# Side-chain replacements in a minibinder against a Fusobacterium DUF4376 protein

A phenylalanine at the end of a helix marked one edge of the site on the target, a DUF4376 domain-containing protein from Fusobacterium. From there the site ran back along a partly hydrophobic helical face to a patch of arginine and lysine. Every structure and binding effect described here was computed, not measured.

Target sequence: MTKEEKIKNDIDVFLDEGEIIENKNLIKIPKPSIYHKWIDKEWVLNLKDLKLKKREELKQIRTSKLFENITVNGDTFQVRKDDLENFWEADYMLKNGEVTETDTRNWILADNNIKTFTYSHLMNVLTEFIKRKATIFNKFTELSIKLEFSKNIEEFEAIKWQ

Starting binder, 84 residues: GMSVKELLDLIIFLLAQFIGEDSEDGIDIIKAVAKALQDYKEEKALQKELIKVAKKVIEKIKDNPKFQSSKEGQDKVKAFYASQ

A model of the two together, with the target as the first chain:
């Protein structure tokens, strides 16, 4: 006996997601989007929760882009938190007169090669990182506003880092 | 005067650079901008509301040492008030 036949004969059946019974008929309500959940005989969308999740995803993208390697004058530098501490240490030494702009130090590049750079060049790398960081945070703020403004699934899905 | 786009760009810049979009104040400003975009469909009305938001942001950052030492930030705020 099919599920439909059982319903016609008042026999209890287990209903799957999207299924309701009306006038002894099985009605299948198609899922409106991948974001809907079946709650109490209806498809429910919680856009607020989706926005919170996407904002966290955008924050993870922001972090990934922030710490990508950076290439300056053909040399590729790591700029993760520990690398940035070394850049700030070099800045401190220069600003406090412990070294000059033309003094040099060794630096490990992203490919693990060691090269010698002036403090002036290392500060140029740090400056390029700071400029890139500003652009990344401006983009995230722009996307955060668009996300907060979005009113439906179409507007929500259009919000991408690129 | 400043267009809607120019006002939004100013607010985004000041927020991202001097307040932080993850801070309590930053989240409040993001919500205020989004609410303005939702509530004001006419460009001139939206411009007026965004000017109010920009002034609120400037008031929040005026005593911030990072802003005080930022030539770019100071120049953008000067241009904003020159446009009023």
């Amino acid at each position: 006996m099919t599920k439909e036949e059982k319903i016609k004969n008042d026999i209890d059946v287990f209903l799957d997601e999207g299924e309701i019974i009306e006038n002894k008929n099985l009605i299948k309500i198609p899922k409106p989007s991948i974001y809907h959940k079946w709650i109490d005989k209806e498809w429910v969308l919680n856009l607020k929760d989706l926005k919170l999740k996407k904002r966290e995803e955008l924050k993870q993208i922001r972090t990934s882009k922030l710490f990508e390697n950076i290439t300056v004058n053909g040399d590729t530098f790591q700029v993760r938190k520990d690398d940035l501490e070394n850049f700030w240490e070099a800045d401190y030494m220069l600003k406090n007169g412990e070294v000059t702009e033309t003094d040099t130090r060794n630096w490990i590049l992203a490919d693990n090669n060691i090269k010698t750079f002036t403090y002036s060049h290392l500060m140029n790398v740090l400056t390029e990182f700071i400029k890139r960081k500003a652009t990344i945070f401006n983009k995230f703020t722009e996307l955060s506003i668009k996300l907060e403004f979005s009113k439906n699934i179409e507007e929500f899905e259009a919000i991408k880092w690129q | 005067g400043m267009s809607v786009k120019e006002l939004l760009d100013l607010i985004i810049f000041l927020l991202a650079q001097f307040i932080g979009e993850d801070s309590e104040d930053g989240i409040d400003i993001i919500k205020a901008v989004a609410k303005a975009l939702q509530d004001y469909k006419e460009e001139k009305a939206l411009q007026k509301e965004l000017i109010k938001v920009a002034k609120k942001v400037i008031e929040k950052i005026k005593d911030n040492p990072k802003f005080q030492s930022s030539k770019e930030g100071q120049d953008k705020v000067k241009a904003f008030y020159a446009s009023q």

The binder laid its first and second helices against the target helix spanning Ala134 to Phe149, while the loop between them faced target Arg55 and Arg62. Each round altered the parent, meaning the best binder so far, and was judged against it.

1. The first round combined p.Glu21Gln and p.Asp22Gln in the binder loop. Glu21 had formed a salt bridge with target Arg62, a backbone hydrogen bond to Arg55 and a contact with Phe140, while Asp22 had paired with both arginines. Against the parent, the predicted binding outcome was a large loss. No reliable pose emerged. Neutralizing these acids probably removed the attraction to the basic patch, although their separate shares were unresolved.

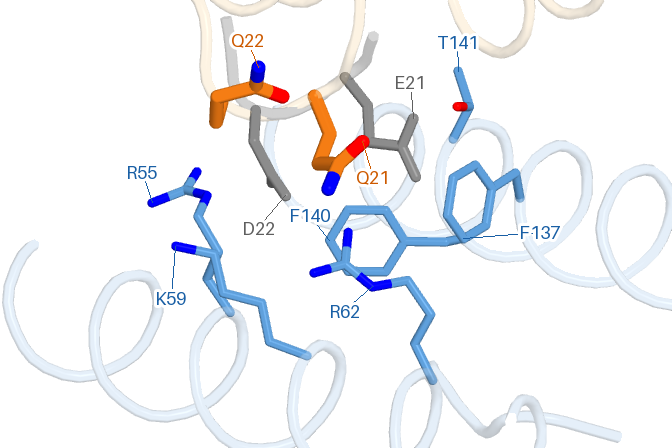
Binder p.Glu21Gln and p.Asp22Gln near target Arg55, Arg62 and Phe140, with old side chains gray, new ones orange and target residues blue. In every panel, a dashed line is a polar contact in that particular model; the description keeps to bonds found in a majority of the models.

2. The replacement p.Ile30Glu changed a second-helix residue that had rested on target Ser144, Ile145 and Glu148. The complex was predicted to be far looser than the parent's. The binder could not be placed with confidence, plausibly because a carboxylate would be costly to bury against target Ile145 and would be repelled by Glu148.

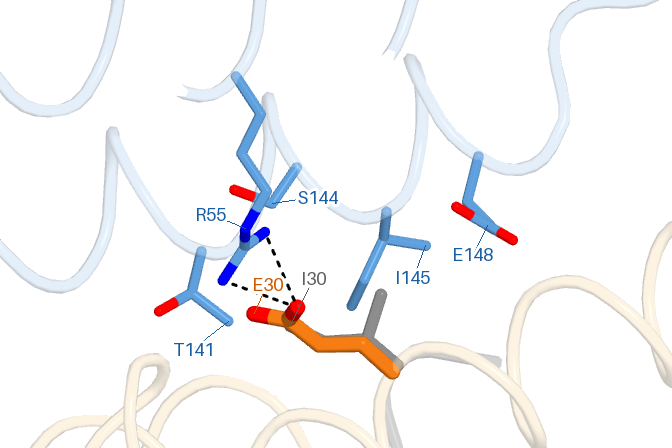
Binder p.Ile30Glu beside target Ser144, Ile145 and Glu148.

3. With p.Asp22Glu, the loop acid that had paired with target Arg55 and Arg62 grew by one methylene. All told, the variant was expected to bind about as well as the parent, which stayed. Glu22 kept the salt bridge to target Arg62 and traded Arg55 for Lys59, against which it also lay. The basic patch apparently accommodated an acid of either length.

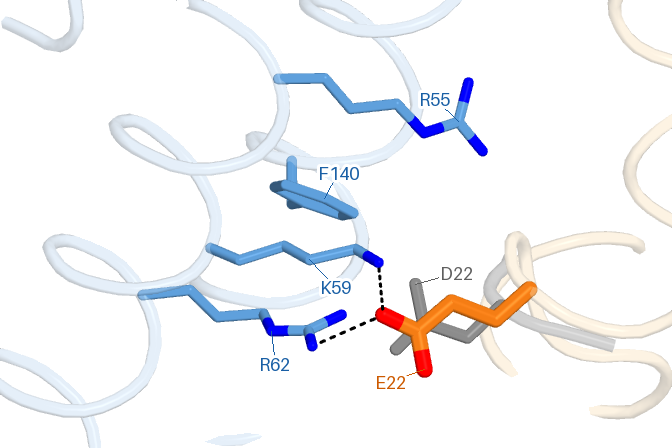
Binder p.Asp22Glu with target Arg55, Lys59 and Arg62.

4. This round joined p.Asp22Tyr to p.Ala34Ile. Binder Asp22 had bridged the target arginines, and Ala34, in the second helix, had sat against target Glu148 and Phe149. The computed binding outcome was a heavy loss relative to the parent. No dependable pose was available to explain it. Lost charge at position 22 or crowding by either larger side chain could have been responsible.

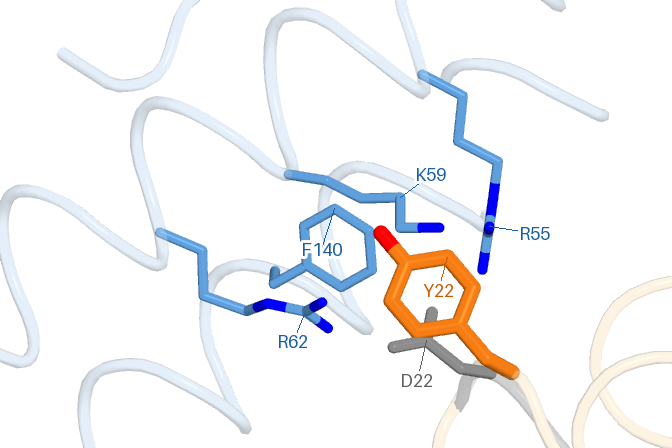
Binder p.Asp22Tyr, laid onto the parent's pose, near target Arg55, Lys59 and Arg62.

5. Late in the second helix, p.Gln38Ser shortened a residue that had touched target Phe149 and hydrogen-bonded to its backbone. The modelled complex was tighter than the parent's, and the variant became the new parent. Ser38 still met target Phe149 but lacked the hydrogen bond. A small side chain may have fitted more easily beside the ring, without the cost of immobilizing a flexible glutamine.

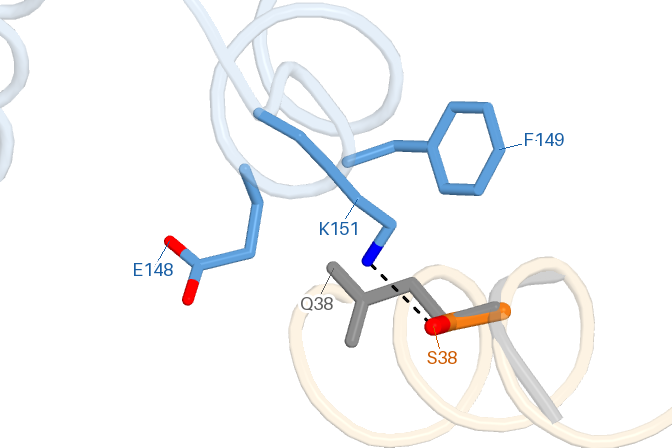
Binder p.Gln38Ser beside target Glu148, Phe149 and Lys151.

6. The second helix received p.Ile29Met and p.Val33Thr together. Ile29 had made no lasting contact with the target, whereas Val33 had leaned on target Ile145. Overall, the variant was predicted to bind more strongly than the parent, and both replacements were carried forward. Met29 stayed off the interface, and Thr33, branched like valine but more polar, remained on target Ile145. The contacts did not explain the gain, and neither replacement could be credited alone.

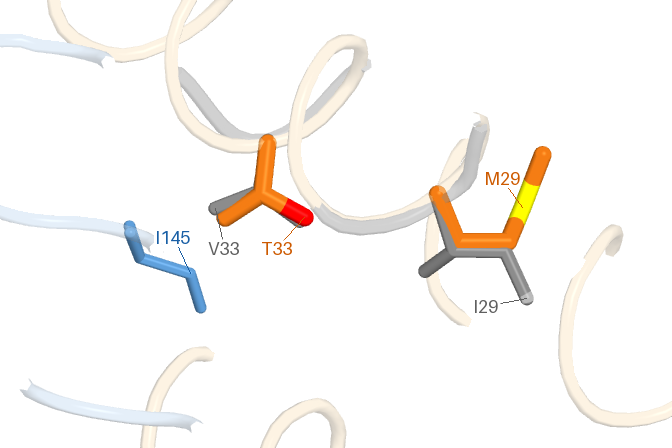
Binder p.Val33Thr and p.Ile29Met with target Ile145.

7. Next came p.Ile12Gln with p.Ser38Leu. Ile12, in the binder's first helix, had nestled among target Asn138, Thr141, Glu142 and Ile145, and Ser38 had touched target Phe149. With the parent as reference, the predicted outcome was a large loss of binding. No convincing arrangement of the complex was found. A polar amide probably made a poor substitute for the closely packed isoleucine, though leucine's bulk at position 38 could also have hurt.

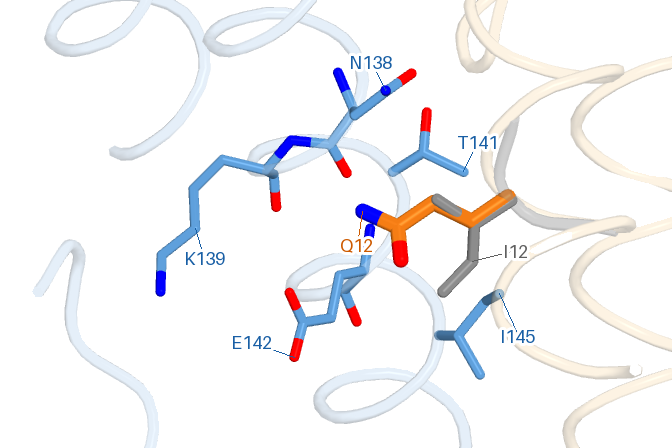
Binder p.Ile12Gln, laid onto the parent's pose, among target Asn138, Thr141, Glu142 and Ile145.

8. On its own, p.Asp22Gln neutralized the loop residue that had formed salt bridges with target Arg55 and Arg62. The complex was computed to be looser than the parent's. Gln22 only grazed target Lys59 and Arg62. Because the similarly sized glutamate had been tolerated in round 3, the missing charge was the likeliest cause.

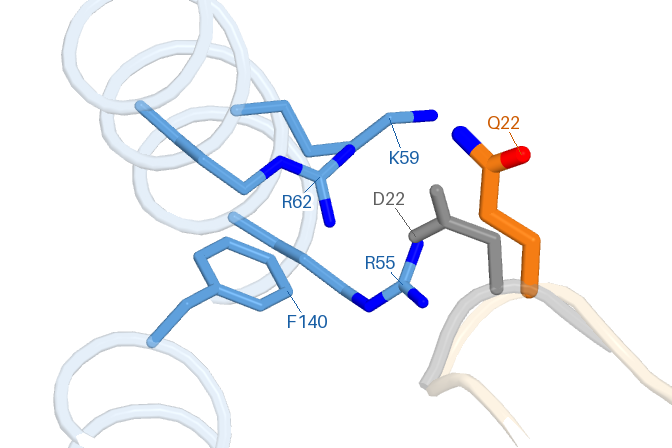
Binder p.Asp22Gln facing target Arg55, Lys59 and Arg62.

9. The replacement p.Glu21Pro changed the neighboring loop acid. In the parent, Glu21 had paired with target Arg62, touched Phe140, and hydrogen-bonded to Thr141 and, through its own backbone, to Arg55. All told, the variant was predicted to bind more strongly, and it became the parent. Pro21 kept the backbone bond and lay against target Phe137 and Phe140, while binder Ala16 gained contact with target Thr141. A compact nonpolar ring on this aromatic surface, perhaps with a stiffer loop, seemed to outweigh the polar contacts given up.

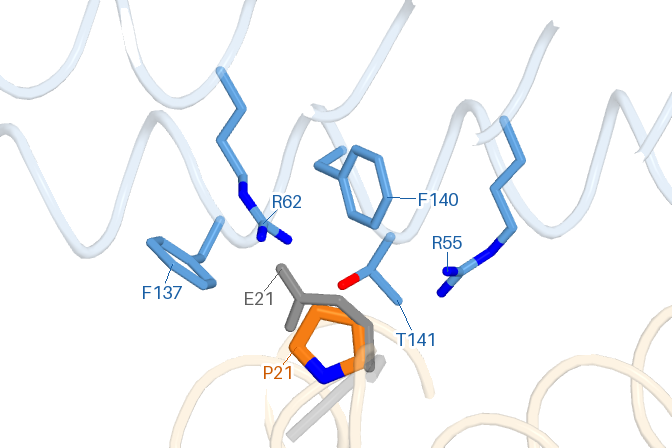
Binder p.Glu21Pro with target Arg55, Arg62, Phe137 and Phe140.

10. In the first helix, p.Leu15Ile altered a residue that had rested on target Thr141. The expected binding outcome was a wash, so the parent was kept. Ile15 made the same contact, and target Thr141 gained binder Ile30 as a neighbor while losing Ala16. Either aliphatic isomer appeared able to cover this spot.

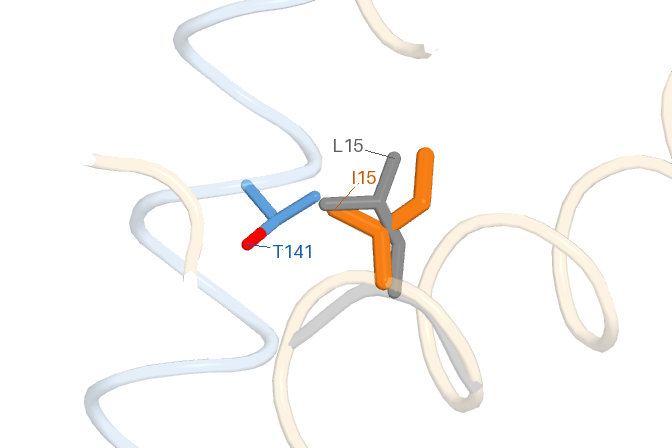
Binder p.Leu15Ile beside target Thr141.

11. With p.Pro21Tyr, an aromatic residue replaced the proline that had lain on target Phe137 and Phe140 and bonded through its backbone to Arg55. The predicted complex was much looser than the parent's. Tyr21 touched target Arg55, Phe140 and Ser144 and hydrogen-bonded to Arg55, but the backbone bond and the Phe137 contact were gone. Binder Asp22 lost its salt bridge to target Arg55 and binder Ala16 left target Thr141, although binder Ile30 picked up target Glu148. The large ring probably disturbed how the loop sat.

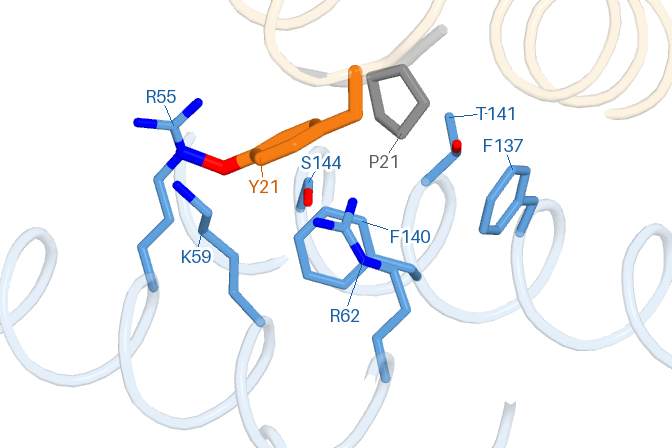
Binder p.Pro21Tyr among target Arg55, Phe137, Phe140 and Ser144.

12. The replacement p.Ile51Glu put a charge in the third helix, at a position with no persistent target contact. On balance, the variant was modelled to bind much like the parent and was not retained. Glu51 also stayed clear of the target, which probably explained the lack of effect.

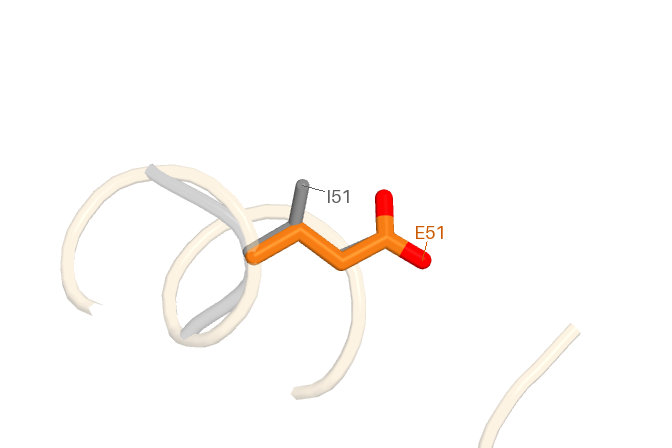
Binder p.Ile51Glu, with no target residue near enough to be drawn.

13. This round paired p.Ser38Ala with p.Lys41Asp. Ser38 had met target Phe149, while Lys41, in the following binder loop, had no regular partner on the target. Compared with the parent, predicted binding was essentially level, and neither replacement was kept. Ala38 held the Phe149 contact, Asp41 remained unengaged, and binder Ile30 gained contact with target Glu148. The serine hydroxyl looked dispensable, unless the replacements had offset each other.

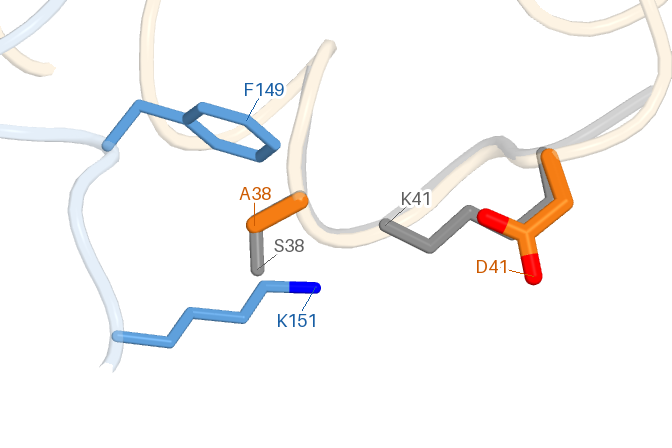
Binder p.Ser38Ala and p.Lys41Asp with target Phe149 and Lys151.

14. In the fifth helix, p.Tyr81Arg changed a residue lying outside the interface. The complex was expected to be about as tight as before, and the parent stood. Arg81 found no steady target partner, so its charge was presumably too remote to matter.

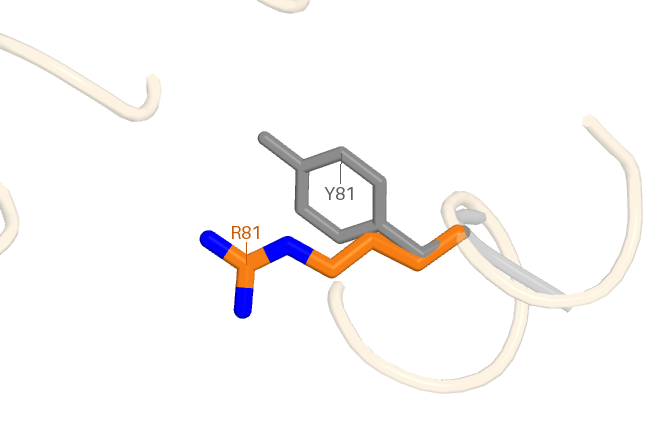
Binder p.Tyr81Arg, with no target residue within drawing range.

15. The replacements p.Gln17Phe and p.Ser38Arg came together. Gln17, in the first helix, had touched target Ala134 and hydrogen-bonded to its backbone and to Asn138, while Ser38 had contacted target Phe149. All told, the variant was predicted to bind more weakly than the parent. Phe17 stayed on target Ala134 without the hydrogen bonds, and binder Ala16 lost target Asn138 and Thr141. Arg38 lay against target Phe149 and Lys151 and formed a salt bridge with Glu155. The missing hydrogen bonds, repulsion from the positively charged Lys151, or both could have accounted for the loss.

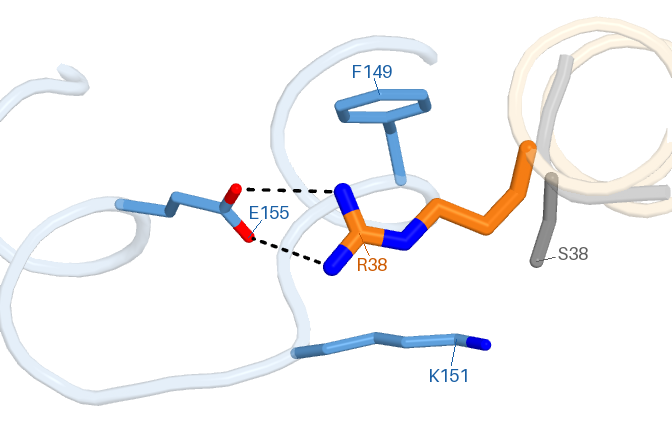
Binder p.Ser38Arg near target Phe149, Lys151 and Glu155.

16. Alone, p.Ser38Ala removed the hydroxyl from the binder residue beside target Phe149. The computed binding outcome against the parent was a wash, and serine stayed. Ala38 preserved the contact, supporting the inference that small size mattered more here than hydrogen bonding.

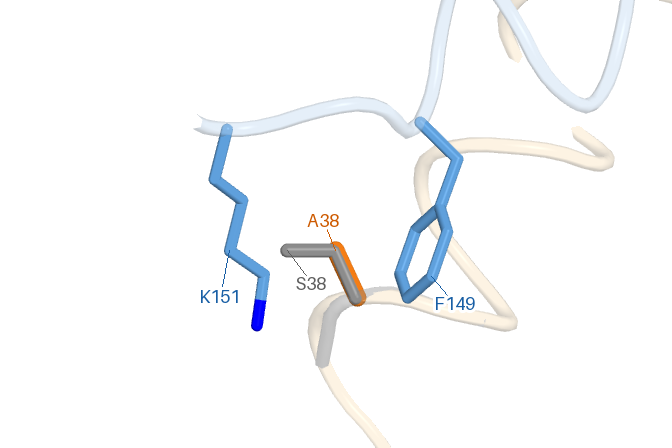
Binder p.Ser38Ala beside target Phe149 and Lys151.

The best design overall was the parent established in round 9, carrying p.Glu21Pro, p.Ile29Met, p.Val33Thr and p.Gln38Ser. Its predicted binding ranked far above that of the start, and its interface was modelled with confidence.

Final binder sequence: GMSVKELLDLIIFLLAQFIGPDSEDGIDMIKATAKALSDYKEEKALQKELIKVAKKVIEKIKDNPKFQSSKEGQDKVKAFYASQ

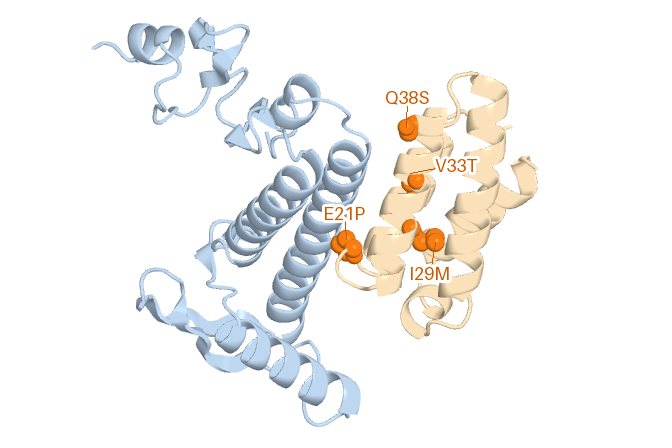
The whole final complex, with the target pale blue, the binder pale orange and the side chains that differ from the start shown as orange spheres.

Along the target helix, the predictions favored hydrophobic packing around target Thr141 and Ile145, supplied by binder Ile12, Ile30 and either leucine or isoleucine at position 15. Binder Thr33 also met target Ile145, but was favored only as tested together with Met29. Toward one end of that helix, binder Ala16 lay close against the surface and Gln17 provided hydrogen bonds to target Ala134 and Asn138. At the other, binder Ala34 and Leu37 covered target Phe149, with a small serine or alanine preferred at binder position 38. In the binder loop, the predictions favored proline at 21, against target Phe137 and Phe140, and an acid of either length at 22, facing the basic patch.

The clearest things to avoid in the binder, according to the predictions, were glutamate at 30, tyrosine at 21 and loss of the charge at 22. Glutamine at 12 or 21, phenylalanine at 17, isoleucine at 34 and leucine or arginine at 38 were suspect, but each appeared only alongside another replacement. The changes at binder positions 51 and 81, away from the interface, offered no predicted advantage.